Substitutions in a nanobody directed at sigma-54 factor RpoN

The starting design is a 119-residue nanobody set against a mostly helical surface of RNA polymerase sigma-54 factor RpoN from Bacillales, possibly a single domain of that protein. All structures and effects on binding described here come from computation, and none has been observed experimentally.

Target sequence: MDDFHCVEAALAGDDGALKTLHDRYVDHIFQYAYMSANNYHDAEEITQDVFLKMARALHTFRGDSSFKTWLFKISRHCVIDYYKKK

Starting nanobody: QVQLQESGGGLVQAGGSLRLSCAASGIDLEDAFVAWYRQTPGKQRERIAIIEIFGAIKYVDSVKGRFTISRDDAKNTMYLQMNSLIPEDTAVYYCNLVDLMSEEIENFWGRGTQVTVSS

Numbering runs sequentially along each chain and follows no antibody scheme. Nanobody residues F33, I50 and V98 gather around target M35, while I53, F54 and L100 meet the aromatic target residues Y32 and F72. From the framework, R47 hydrogen-bonds to the backbone of target M35, and E52 and K58 in CDR2 bond to target S36. The CDR3 backbone from L100 to E103 hydrogen-bonds to target H28 and K68. All substitutions are in the nanobody, and each step is made on and compared with the current lead, initially this design.

1. L100→T/M101→W is predicted to diminish binding sharply. In the starting design, L100 lies against target Q31, Y32 and F72, and M101 touches target F72. The variant cannot be placed reliably. Threonine may offer too little hydrophobic surface, but this step cannot separate its effect from that of the tryptophan.

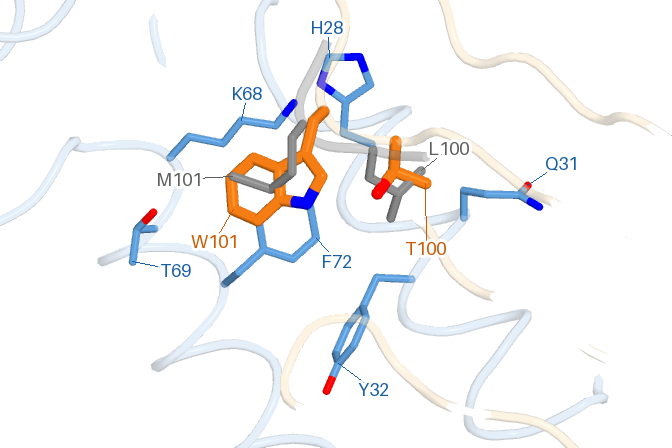
L100→T/M101→W near target Q31, Y32, K68 and F72, with old side chains in gray, new ones in orange and target residues in blue. The close-ups each come from a single predicted structure, whose polar contacts are dashed; a bond that most other predictions lack is treated as absent in the text.

2. F54→Y/E104→N is predicted to diminish binding greatly. F54 spans target Y32, F72, K73 and R76, of which tyrosine keeps only R76, and the neighboring I53 loses target F72. E104 has only a glancing contact with target H28 to give up. Disturbed CDR2 packing is therefore a plausible cause.

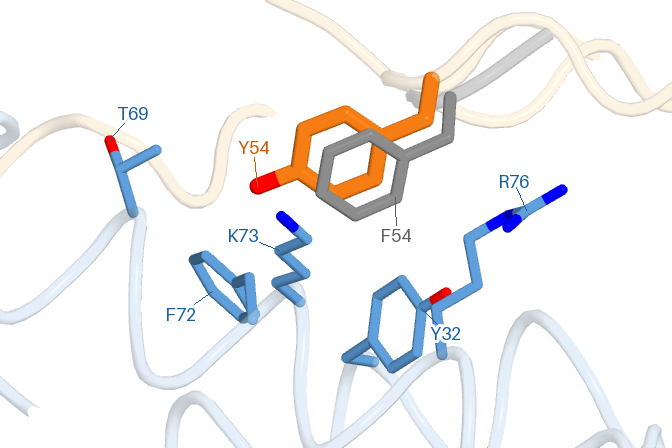
F54→Y with target Y32, F72, K73 and R76.

3. D28→A/M101→W is predicted to boost binding, and both substitutions enter the current lead. Tryptophan preserves methionine's backbone hydrogen bond to target K68 and its contact with F72, and adds packing against target K68 and T69. Nanobody position 28 makes no lasting contact either way. The broad indole ring may explain the gain, although a contribution from alanine remains possible. The result also points to L100→T as the liability in step 1.

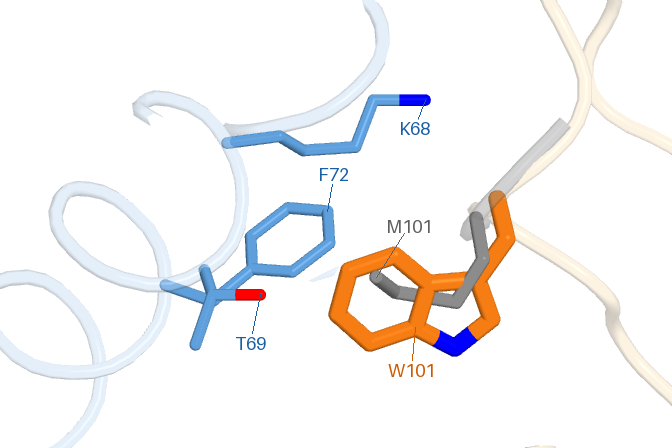
M101→W beside target K68, T69 and F72.

4. V98→L/W101→M is predicted to diminish binding markedly. Restoring methionine gives up the packing against target K68 and T69, consistent with a preference for tryptophan. Leucine touches target M35 just as valine does, so any cost of its extra bulk is not evident from the contacts.

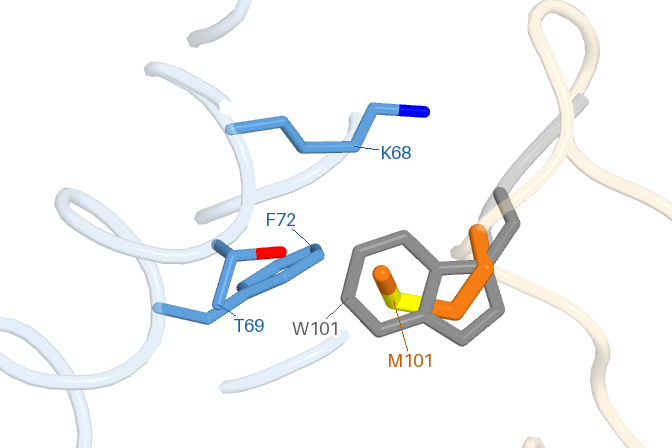
W101→M beside target K68, T69 and F72.

5. V34→I/K58→N is predicted to diminish binding. K58 hydrogen-bonds to both the backbone and the side chain of target S36, and asparagine loses these bonds, presumably because it is too short. Nanobody position 34 has no stable contact before or after, though an indirect effect is possible.

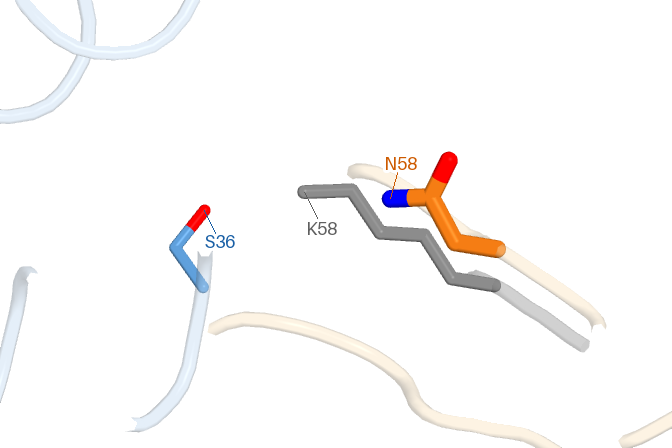
K58→N and target S36.

6. With F54→L/S102→N, binding is predicted to diminish. Leucine still meets target K73 and R76 but no longer reaches Y32 or F72, suggesting that a ring is better at joining this aromatic patch. N102 keeps the hydrogen bonds to target H28 and K68, which come from its backbone.

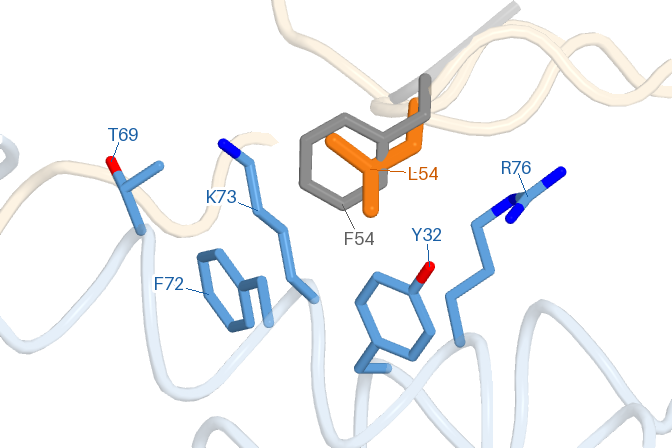
F54→L with target Y32, F72, K73 and R76.

7. I50→R/F54→Y is predicted to diminish binding severely. No dependable arrangement of the complex emerges, so the new contacts are unknown. Arginine would bring a charge to the spot where I50 rests on the nonpolar target M35, and tyrosine may disturb the aromatic patch, as suspected in step 2.

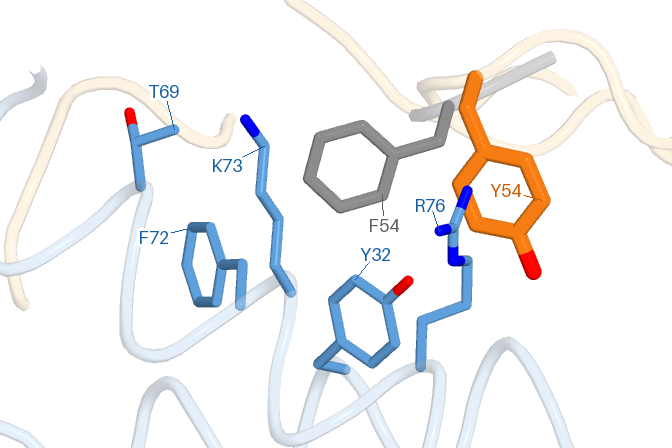
F54→Y overlaid on the earlier design's pose, with target Y32, F72, K73 and R76.

8. W101→S/E103→L is predicted to diminish binding by a wide margin. The variant's position on the target is uncertain. Serine is probably too small to replace the tryptophan surface facing target K68, T69 and F72. E103 bonds to target H28 through its backbone, so the old contacts say little about leucine's effect.

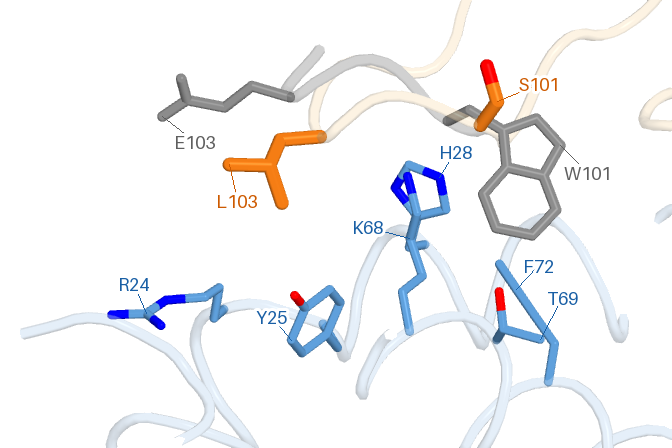
W101→S/E103→L near target H28, K68, T69 and F72.

9. E30→S/I105→P is predicted to leave binding about the same, and the current lead stays. Proline covers target D27, H28 and Q31 as isoleucine does, so a compact ring seems sufficient here. Nanobody position 30 makes no persistent contact in either form. Nanobody E104 now sits near target D27, a potentially unfavorable pairing of negative charges.

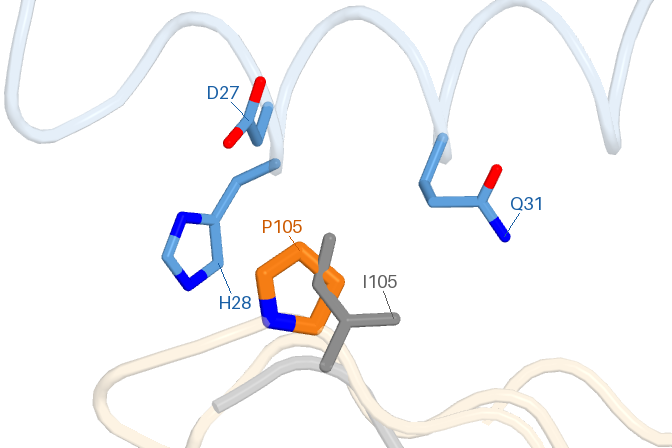
I105→P beside target D27, H28 and Q31.

10. I53→V/L100→R is predicted to diminish binding strongly. In the current lead both residues touch target Y32, and L100 also meets target Q31 and F72. The variant yields no trustworthy placement. Shortening one hydrophobic side chain and charging the other may leave the aromatic patch poorly covered.

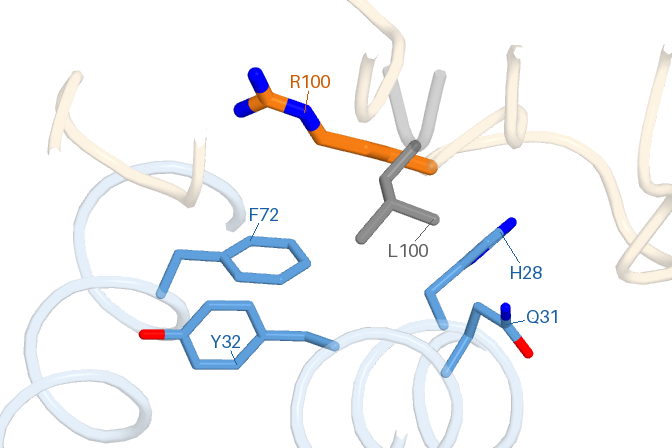
L100→R with target H28, Q31, Y32 and F72.

11. For F54→L/K58→R, binding is predicted to diminish greatly, and the model does not settle on a bound orientation. Leucine may again lose target Y32 and F72, as in step 6. Arginine keeps lysine's charge, but its larger, flat end group may fit poorly at target S36.

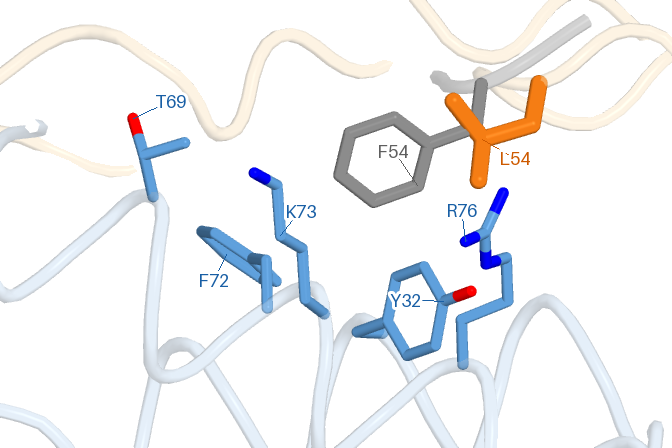
F54→L near target Y32, F72, K73 and R76.

12. A56→D/I105→P is predicted to boost binding, and the pair is carried into the current lead. Alanine has no regular partner, whereas aspartate forms a salt bridge with target R76. Proline retains the contacts with target D27, H28 and Q31. Because proline accompanies an unchanged result in step 9, the salt bridge is the likelier source of the gain. The improvement comes even though L100 loses target Q31 and E104 again approaches target D27.

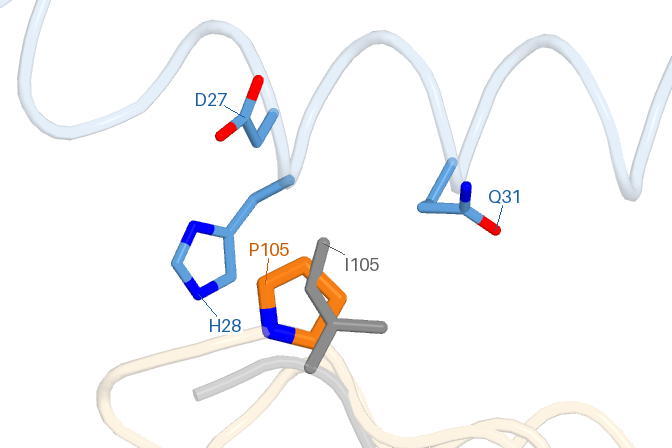
I105→P with target D27, H28 and Q31.

13. F54→Q/V98→F is predicted to diminish binding steeply. Without a reliable model of the complex, the explanation rests on the old contacts. Glutamine removes the ring that faces target Y32 and F72, while phenylalanine may crowd the space that valine fills beside target M35.

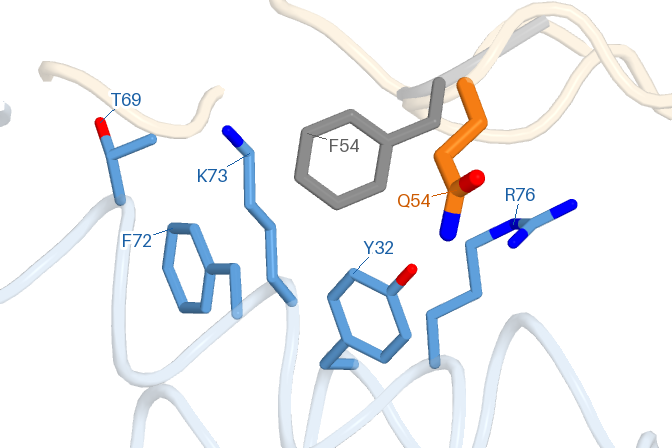
F54→Q overlaid on the earlier design's pose, with target Y32, F72, K73 and R76.

14. I53→L/V98→D is predicted to diminish binding severely, leaving no well-defined complex. Aspartate would put a carboxylate against target M35, where shedding water is likely to be costly. Leucine alters the branching of a side chain that touches target Y32, and its share of the loss is unknown.

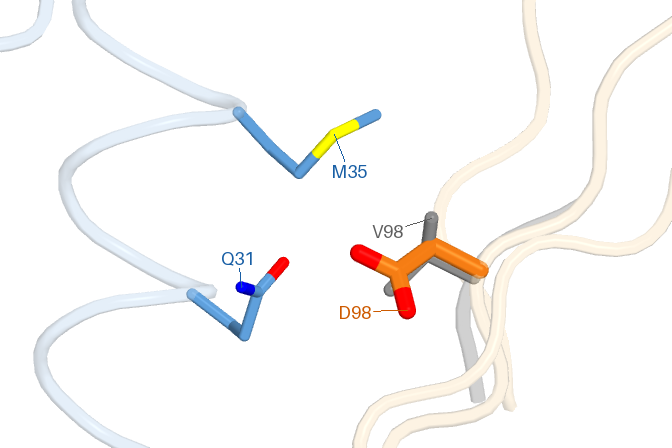
V98→D overlaid on the earlier design's pose, with target Q31 and M35.

15. With F33→L/V98→Y, binding is predicted to diminish sharply. Both original residues lie against target M35, and F33 also meets target Y32. The variant cannot be positioned with confidence. Removing a ring at one position and adding one at the other plausibly spoils the fit around the methionine.

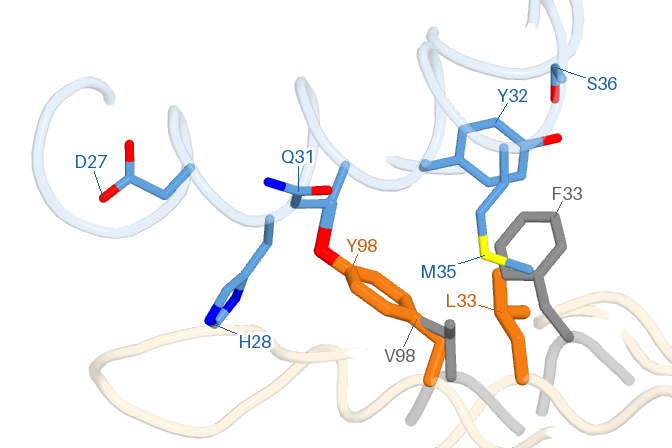
F33→L/V98→Y near target Q31, Y32, M35 and S36.

16. F54→W/E103→S is predicted to diminish binding greatly. Tryptophan keeps phenylalanine's partners and adds a hydrogen bond to target Y32, and serine preserves the backbone bond to target H28. V98 and L100 also pick up target Q31. However, E52 loses its contacts with target S36, and K58 loses its bond to that serine's side chain. The larger ring may shift CDR2, sacrificing polar contacts that matter more than those gained.

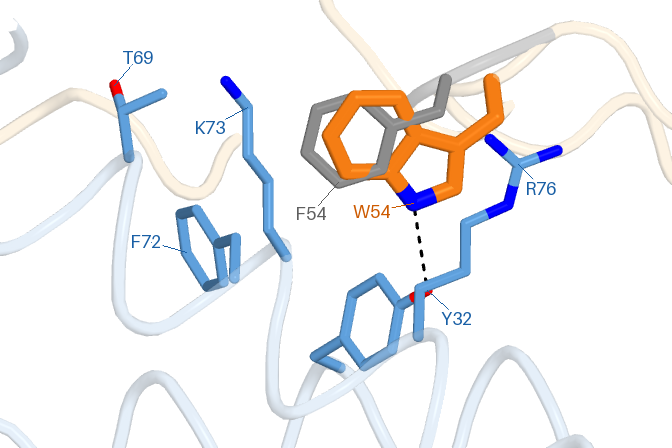
F54→W with target Y32, F72, K73 and R76.

17. A32→N/E104→R is predicted to boost binding, and this variant becomes the current lead. Arginine removes the negative charge near target D27 and only brushes target H28, while L100 regains target Q31. Nanobody position 32 has no sustained contact before or after. No new salt bridge appears, so relief of repulsion is a reasonable explanation, although neither substitution is tested alone.

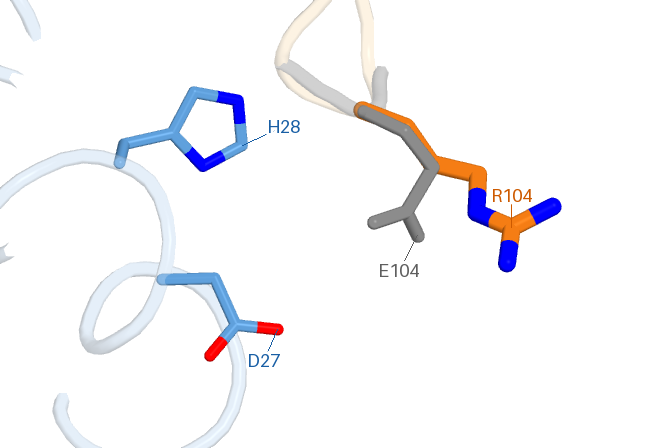
E104→R beside target D27 and H28.

18. F54→Y/N96→F is predicted to diminish binding. F96 lies against target M35, which asparagine only grazes, and nanobody N107 gains a hydrogen bond to target Q31. Tyrosine keeps target Y32, F72 and R76 but loses K73. The mixed contacts do not clearly explain the decline, though every variant carrying Y54 fares worse than its parent.

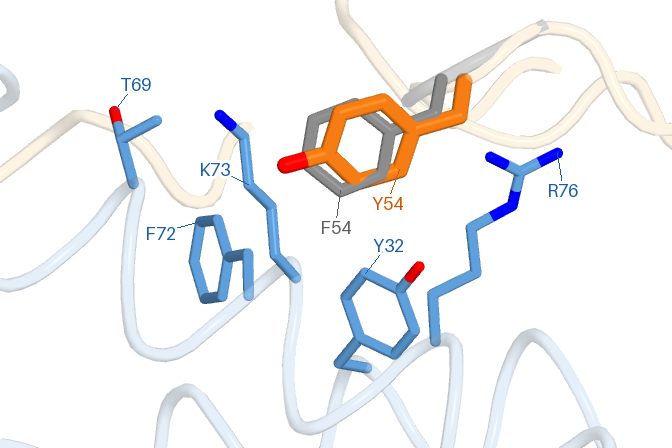
F54→Y near target Y32, F72, K73 and R76.

19. F33→V/L100→K is predicted to diminish binding markedly, with no convincing bound arrangement. Valine removes the ring that contacts target Y32 and M35, and lysine introduces a charge where leucine meets target Y32 and F72. Either could weaken the hydrophobic center of the interface.

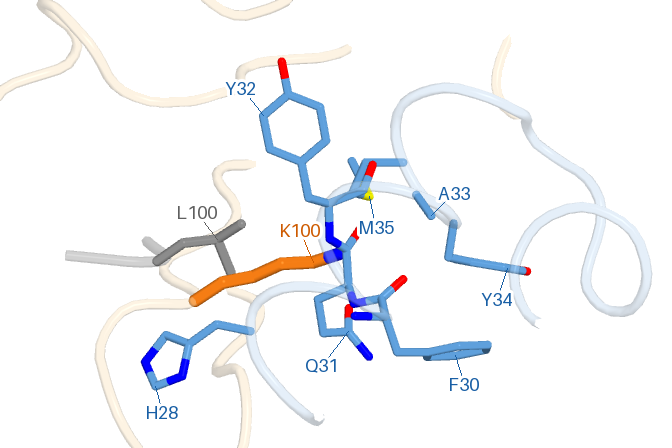
L100→K overlaid on the earlier design's pose, with target H28, Q31, Y32 and M35.

The best design overall is the one from step 17, which carries D28→A/A32→N/A56→D/M101→W/E104→R/I105→P. It is predicted to bind far better than the starting design, and its interface is modelled with confidence.

Final nanobody: QVQLQESGGGLVQAGGSLRLSCAASGIALEDNFVAWYRQTPGKQRERIAIIEIFGDIKYVDSVKGRFTISRDDAKNTMYLQMNSLIPEDTAVYYCNLVDLWSERPENFWGRGTQVTVSS

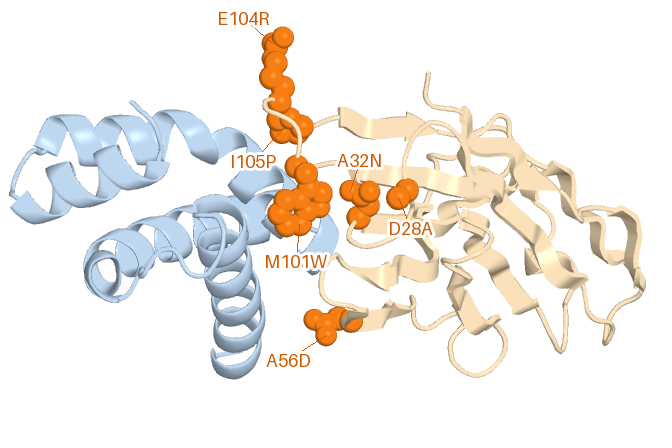
The whole final complex, with the target in pale blue, the nanobody in pale orange and side chains that differ from the start as orange spheres.

Against this target, the predictions favor a closely fitted hydrophobic center: nanobody F33, I50 and a compact V98 around target M35, and I53, F54 and L100 against target Y32 and F72. Phenylalanine appears best suited to position 54, since variants with tyrosine, leucine, glutamine or tryptophan all fare worse, although each carries a second substitution. A large aromatic side chain is favored at position 101, where the final tryptophan rests on target K68 and F72.

Around this center, the predictions favor keeping E52 and K58 bonded to target S36, R47 to the backbone of target M35, and the CDR3 backbone to target H28 and K68. They also favor complementary charge at the rim, with an acidic residue at position 56 facing target R76 and no acid at position 104 near target D27. Position 105 accepts isoleucine or proline. They disfavor charged or small polar residues in the hydrophobic center, extra bulk at position 98, smaller side chains at position 33, and new contacts gained at the expense of the hydrogen bonds to target S36.